Interviewer: The target is a lysozyme family protein from Bacillus cereus, possibly one domain of it: MWGGGEKPQTPMGVGSATVSPEVMKWEPLVRKHAQTFGMEAYIPLALALIQQESNGTLRDVMQAAEGAFNTKYPKVQNGIPDPDYSIWCGIQELKHSLELAGVTGPTDIERIKLSLQSYNCATRS

The starting design is a 65-residue minibinder: MSEEARQILEDFRELVRLARKIRRPKHKRMAIARIVWFLGAANAIDFSPEIYEEIDRSIEELRNQ

This is the structural model for those sequences.
Amino acid sequence: MWGGGEKPQTPMGVGSATVSPEVMKWEPLVRKHAQTFGMEAYIPLALALIQQESNGTLRDVMQAAEGAFNTKYPKVQNGIPDPDYSIWCGIQELKHSLELAGVTGPTDIERIKLSLQSYNCATRS
Amino acid sequence: MSEEARQILEDFRELVRLARKIRRPKHKRMAIARIVWFLGAANAIDFSPEIYEEIDRSIEELRNQ
């Protein structure tokens, strides 16, 4: 069991790197926007991403201010003051990245490996 | 350990190896999120304590790079 605000003592069980209670409070907003964009299967991924981007404790919850979908606030680091809008932007960024990588699920290991390799600037053909 | 668990562990180790090479912090955060997603979907509850410790340490090391 992982409790709210616990340090990186990740609970054992379903993956040692579960999301914190602070991140889980965003699940309803994540679900709302995931439903809008057909991303319901990726809600766990979106929550894992929120954990890495903001720990669920910043208003720019998905750190989406500098991305292409933010047309409302300045494109500066941590620049979205509205969590609902941050998640609206972030889900679309996530959807776009998964479409580019061709990832179809959490155990699509070959596509996930390819996506990580692309981040490595290992785009040699 | 089961053949399935061994495959999951081998895949996890390869994902960590790939993620260590990522230089840009935003890409690394996305990579870690995908690894956590993979682990959450995998049925790997029968790992030994030593393997769970390896998993925890590996993710923590990635986060701290």
């Amino acid at each position: 069991m992982w409790g709210g605000g616990e340090k990186p003592q990740t609970p054992m069980g379903v993956g040692s790197a579960t999301v914190s209670p602070e991140v889980m409070k965003w699940e309803p907003l994540v679900r709302k926007h995931a439903q809008t964009f057909g991303m319901e299967a990726y809600i766990p991924l979106a929550l894992a991403l929120i954990q890495q981007e903001s720990n669920g404790t910043l208003r720019d919850v998905m750190q989406a201010a500098e991305g292409a979908f933010n047309t409302k606030y300045p494109k500066v680091q941590n620049g979205i003051p509205d969590p609902d809008y941050s998640i609206w932007c972030g889900i679309q960024e996530l959807k776009h990245s998964l479409e580019l990588a061709g990832v179809t699920g959490p155990t699509d290991i070959e596509r996930i490996k390819l996506s990580l390799q692309s981040y490595n600037c290992a785009t040699r053909s | 350990m089961s053949e399935e668990a061994r495959q999951i562990l081998e895949d996890f180790r390869e994902l960590v190896r790939l993620a260590r090479k990522i230089r840009r912090p935003k890409h690394k955060r996305m990579a870690i999120a995908r690894i956590v997603w993979f682990l959450g979907a995998a049925n790997a509850i029968d790992f030994s304590p030593e393997i769970y410790e390896e998993i925890d340490r590996s993710i923590e090391e990635l986060r701290n790079q």

Where do they meet?

Designer: The binder's first helix lies against target Ile109, Lys113 and Leu116. Its second crosses target Leu45, Ala48, Leu49 and Tyr119 and reaches polar Gln52 and Glu53. All structures here, and all verdicts on whether binding rises, falls or holds, are computed rather than measured.

Interviewer: What do Met30→Lys and Arg34→Glu do to the binder?

Designer: Met30 touches target Leu49, Leu94 and Tyr119, while Arg34 hydrogen-bonds to target Ser97 and Ser115. Predicted binding is weaker. Glu34 bonds to Ser115 and Tyr119, but Lys30 loses both leucines. A charge may suit that greasy patch poorly, though either substitution could be responsible.

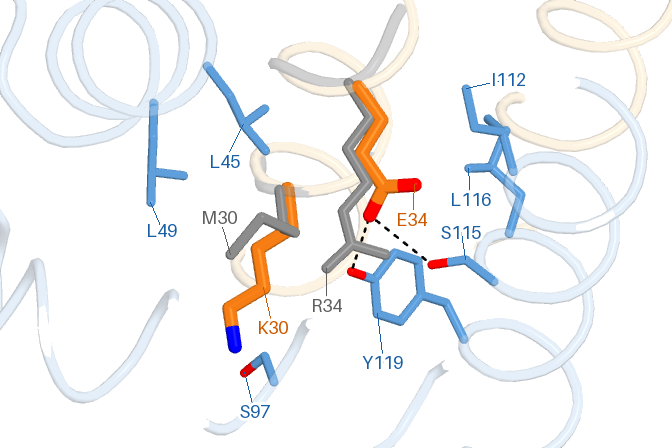
Arg34→Glu and Met30→Lys near target Leu49, Ser115 and Tyr119, with old side chains gray, new ones orange and target residues blue. Each close-up shows one of several predicted models, with close polar atoms joined by dashes; some don't hold up in repeat predictions, and the text doesn't count them.

Interviewer: And His27→Met with Trp37→His?

Designer: His27 rests on target Tyr119, and Trp37 spans target Tyr42, Pro44, Leu45, Val103, Gly105, Pro106 and Ile112. Predicted binding is about the same, so the starting design stays. Met27 keeps Tyr119, while the smaller His37 gives up Val103, Gly105 and Ile112. One substitution might offset the other.

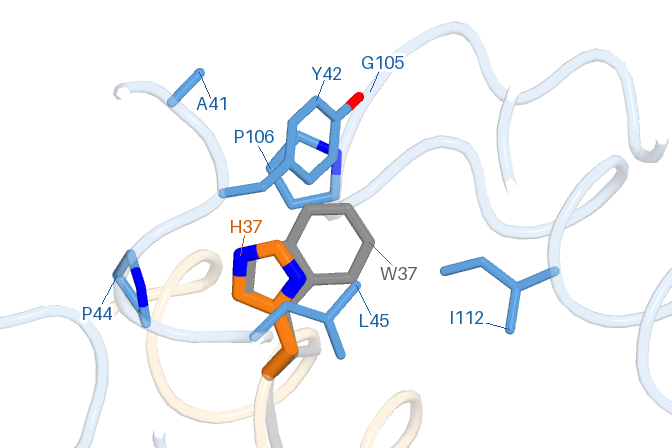
Trp37→His beside target Tyr42, Pro44, Leu45 and Pro106.

Interviewer: What about Ala33→Leu?

Designer: Ala33 sits against target Ala48 and Leu49. With leucine, predicted binding is far weaker, and no reliable bound arrangement emerges. There is probably room for little more than a methyl group.

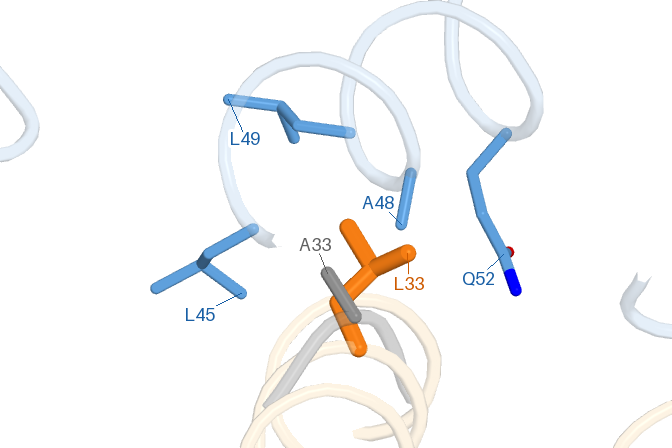
Ala33→Leu near target Ala48 and Leu49.

Interviewer: How do Ala19→Pro and His27→Ser fare?

Designer: Ala19 only grazes target Leu116, and His27 meets target Tyr119. The pair gives much weaker predicted binding, with the placement uncertain. Proline could disrupt the first helix, or serine could be too short to cover the tyrosine.

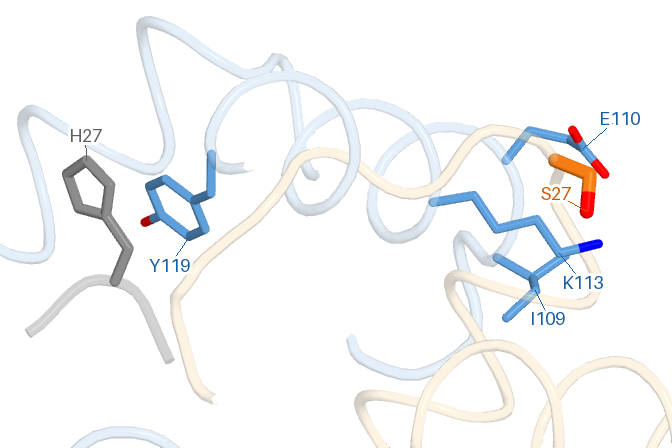
His27→Ser near target Tyr119, with the variant laid onto the earlier design's pose.

Interviewer: Take Ala33→Glu with Asp56→Ser.

Designer: Ala33 faces target Ala48 and Leu49, while Asp56 hydrogen-bonds to target Ser16. Predicted binding is far weaker, and the model cannot settle on a complex. A larger, charged group in that tight nonpolar spot is a plausible cause, but Ser56 may contribute.

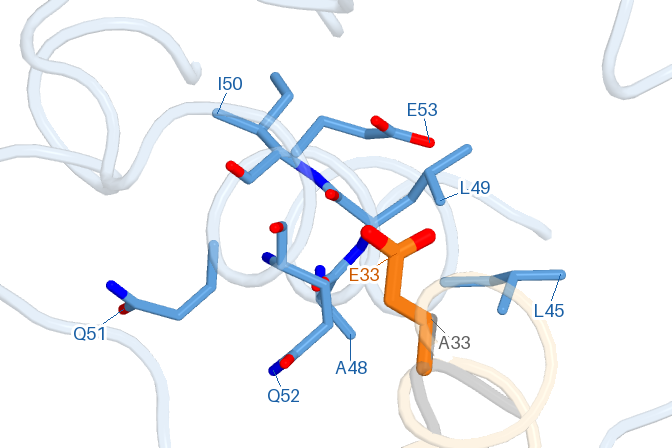
Ala33→Glu near target Ala48 and Leu49, overlaid on the earlier design's pose.

Interviewer: What happens with Leu15→Met and Ala31→Lys?

Designer: Leu15 nestles among target Ile109, Ile112, Lys113 and Leu116, and Ala31 also touches Leu116. This design is predicted to bind much more weakly and has no trustworthy pose. Lysine may crowd Leu116, although methionine's different shape could matter too.

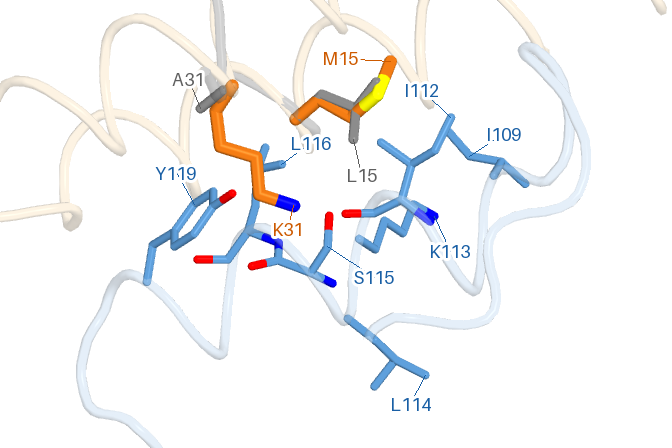
Leu15→Met and Ala31→Lys around target Ile112 and Leu116, overlaid on the earlier design's pose.

Interviewer: And Arg29→Ile?

Designer: Arg29 lies along target Gln52 and Glu53, forming a salt bridge with the latter. Predicted binding becomes far weaker. Ile29 still touches both, without the bridge. A branched, nonpolar side chain probably makes a poor neighbour for this polar, acidic patch.

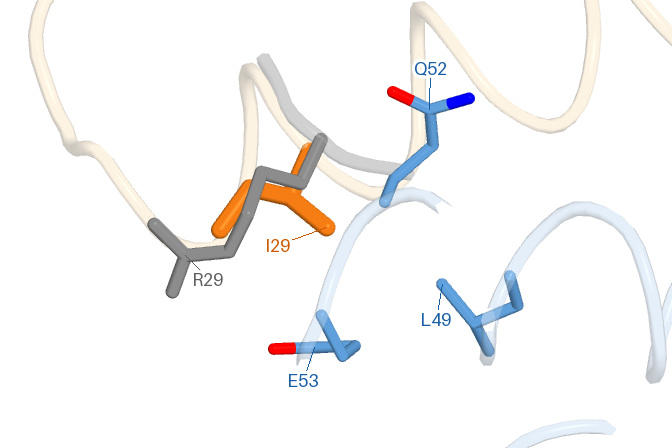
Arg29→Ile beside target Gln52 and Glu53.

Interviewer: How about Ala31→Ser with Ile32→Phe?

Designer: Ala31 contacts target Leu116, and Ile32 contacts target Gln52. Much weaker binding is predicted, with no dependable docking. A hydroxyl beside leucine or a bulky ring beside glutamine could each be to blame.

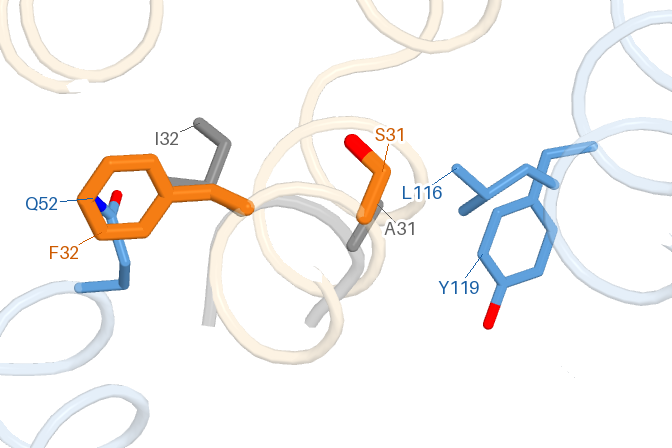
Ala31→Ser and Ile32→Phe near target Gln52, Leu116 and Tyr119.

Interviewer: What comes of His27→Lys and Ile51→Val?

Designer: His27 leans on target Tyr119, while Ile51, in the third helix, makes no lasting target contact. Predicted binding is stronger, and both substitutions carry forward in the best design so far. Lys27 keeps Tyr119, and Val51 stays off the interface. Binder Ala31, Arg34 and Phe38 gain target Tyr119, Leu45 and Thr107, respectively, though binder Asp11 loses its salt bridge to target Lys113. Lysine may lie well against the aromatic ring, but neither substitution is isolated.

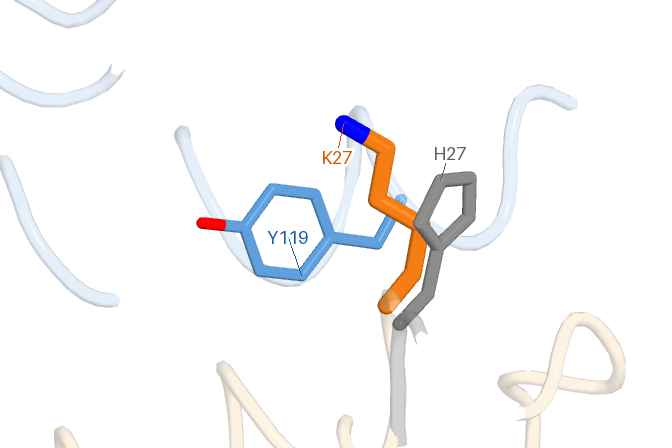
His27→Lys beside target Tyr119.

Interviewer: From there, what do Met30→Ile and Ala33→Phe do?

Designer: Met30 reaches target Leu49, Leu94 and Tyr119, and Ala33 abuts target Ala48 and Leu49. Predicted binding is far weaker, without a credible pose. Phenylalanine likely overfills the space, as leucine seems to, which leaves Ile30's effect unknown.

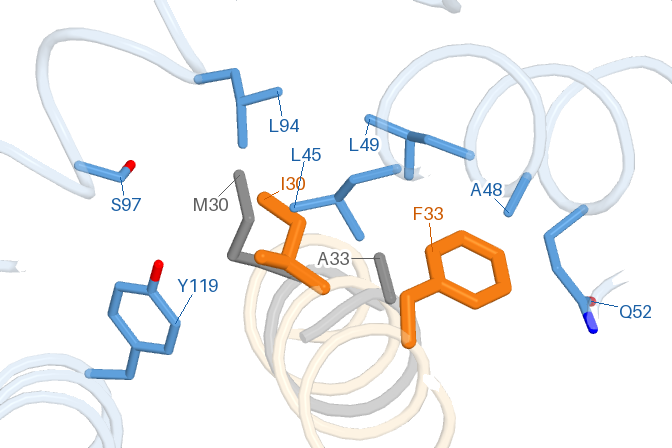
Ala33→Phe and Met30→Ile near target Ala48, Leu49 and Leu94.

Interviewer: And Trp37→Phe?

Designer: Trp37 now covers target Tyr42, Pro44, Leu45, Val103, Gly105 and Pro106. Phenylalanine makes predicted binding much weaker. It loses Val103 and Gly105, but so does histidine in the earlier design that holds level, so contacts alone don't explain this. The ring NH shared by tryptophan and histidine might matter.

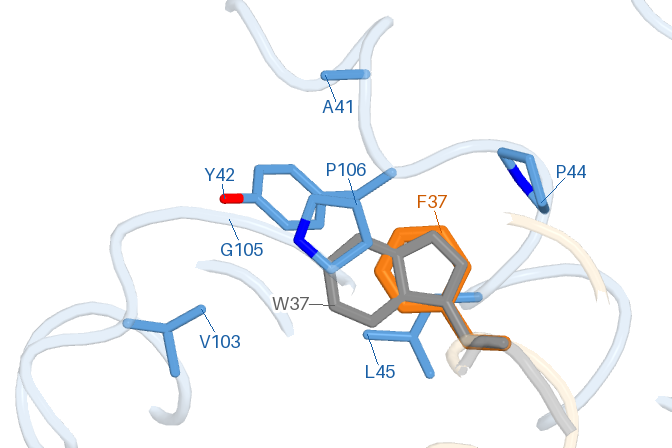
Trp37→Phe among target Tyr42, Leu45, Val103 and Pro106.

Interviewer: What about Lys27→Glu with Phe38→Pro?

Designer: Lys27 touches target Tyr119, and Phe38 touches target Thr107, Ile109 and Ile112. Far weaker binding is predicted. Glu27 retains Tyr119, while Pro38 meets only Pro106 and Ile109. Proline may distort the second helix while removing a large nonpolar surface, but the charge reversal could also hurt.

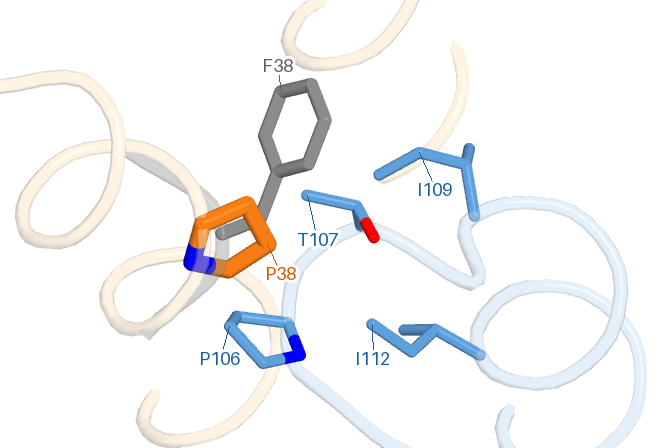
Phe38→Pro near target Pro106, Thr107, Ile109 and Ile112.

Interviewer: How does Arg34→Leu fare?

Designer: Arg34 contacts target Leu45 and hydrogen-bonds to target Ser115. Predicted binding is stronger, making this the best design so far. Leu34 keeps Leu45 and drops the hydrogen bond. Binder Asp11 regains its bridge to target Lys113, while binder Phe38 loses target Thr107 and Ile112. Leucine probably suits these largely nonpolar surroundings because it avoids burying a charge.

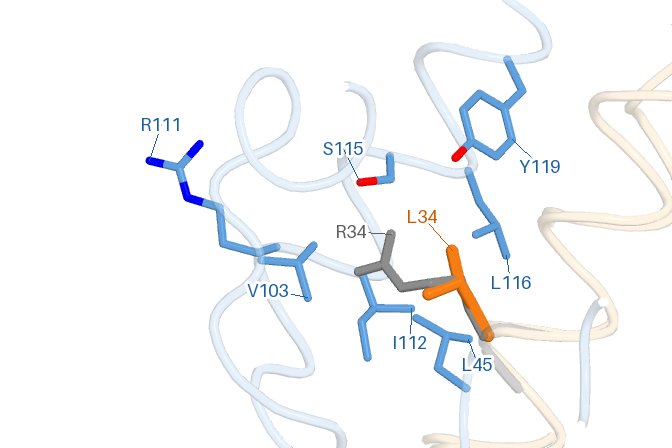
Arg34→Leu near target Leu45, Ile112 and Ser115.

Interviewer: And Lys21→Asn with Ala41→Met?

Designer: Binder Lys21 meets target Asn120, and binder Ala41 meets target Pro106. Predicted binding is essentially unchanged, and neither substitution is kept. Asn21 just brushes Asn120, while Met41 shifts to Thr107. These positions may be tolerant because they lie at the interface's edges.

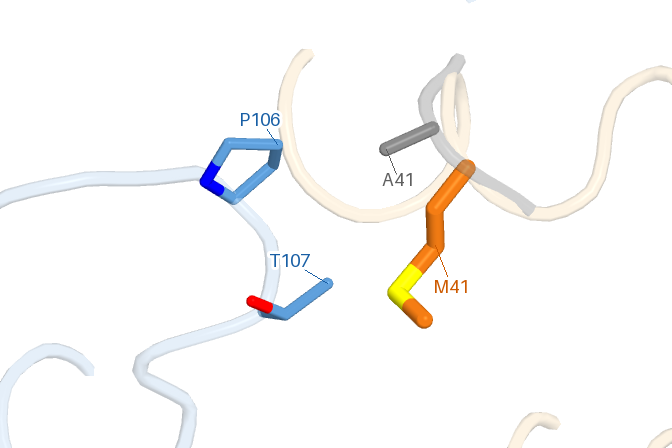
Ala41→Met beside target Pro106 and Thr107.

Interviewer: What follows from Arg24→Met and Ala33→Ile?

Designer: Arg24, in a loop, skims target Tyr119, while Ala33 fits against target Ala48 and Leu49. Predicted binding is much weaker, and the binder finds no convincing placement. Crowding at position 33 would match the other larger residues there, though Met24 cannot be cleared.

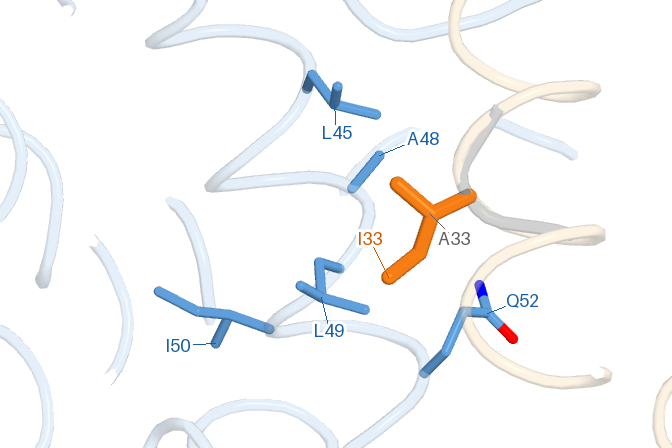
Ala33→Ile near target Ala48 and Leu49, overlaid on the earlier design's pose.

Interviewer: Take Leu34→Ala with Asp56→Asn.

Designer: Leu34 rests against target Leu45, and Asp56 hydrogen-bonds to target Ser16, including its backbone. Here predicted binding is weaker. Ala34 scarcely reaches Leu45 and Ile112, while Asn56 loses the Ser16 bonds and only grazes Ala17. Either the lost nonpolar bulk or the lost bonds could account for it.

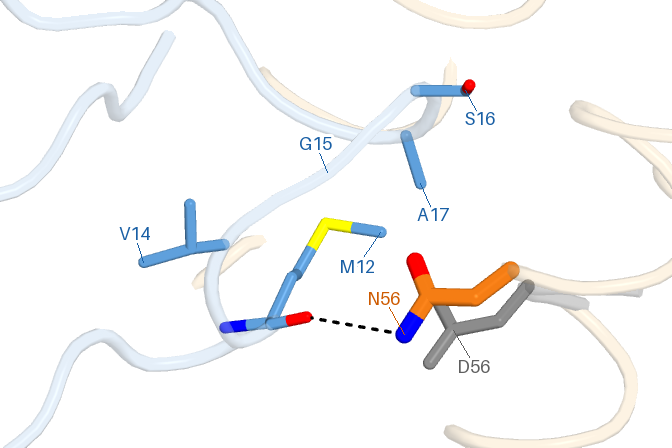
Asp56→Asn near target Ser16 and Ala17.

Interviewer: And Arg29→Lys?

Designer: Arg29 contacts target Gln52 and forms its salt bridge with target Glu53. Predicted binding holds about level, and arginine stays. Lys29 touches both without the bridge. Given the isoleucine result, a long, positively charged side chain seems to matter more than the bridge itself.

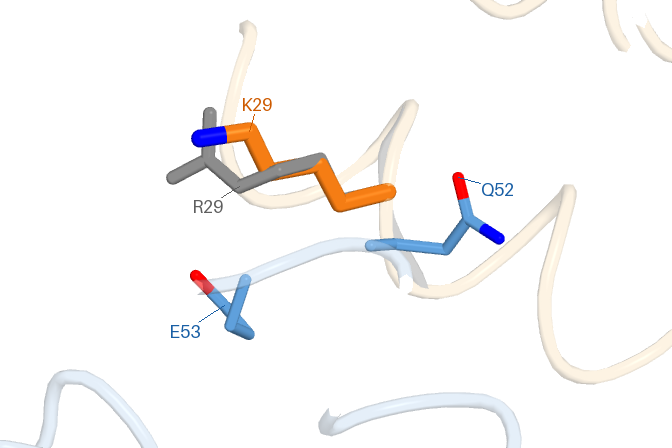
Arg29→Lys beside target Gln52 and Glu53.

Interviewer: Which design is best overall?

Designer: The one carrying His27→Lys, Arg34→Leu and Ile51→Val. Its predicted binding is far stronger than the starting design's, and its interface is modelled with confidence.

Its sequence is: MSEEARQILEDFRELVRLARKIRRPKKKRMAIALIVWFLGAANAIDFSPEVYEEIDRSIEELRNQ

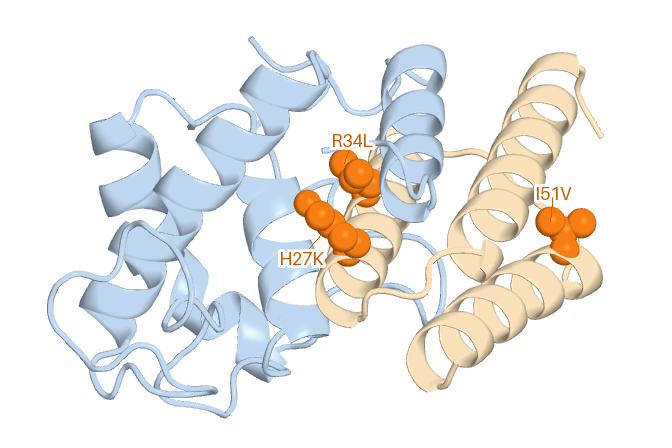
The final complex, with the target pale blue, the binder pale orange and side chains that differ from the start as orange spheres.

Interviewer: What does this target want from a binder?

Designer: The predictions favor a closely fitted nonpolar core on the second helix: alanine at binder position 33 against target Ala48 and Leu49, leucine at 34 against target Leu45, and tryptophan at 37 reaching target Val103 and Pro106. They also favor arginine or lysine at 29, beside target Glu53.

Evidence from paired substitutions is less certain. It supports keeping binder Leu15, Met30, Ala31 and Phe38 against the target's nonpolar surface, Lys27 on target Tyr119, and Asp56 bonded to target Ser16. Binder positions 21 and 41 look more forgiving.

The predictions argue against larger residues at 33, isoleucine at 29 and phenylalanine at 37, and more tentatively against charges in the core and prolines within the binder's helices.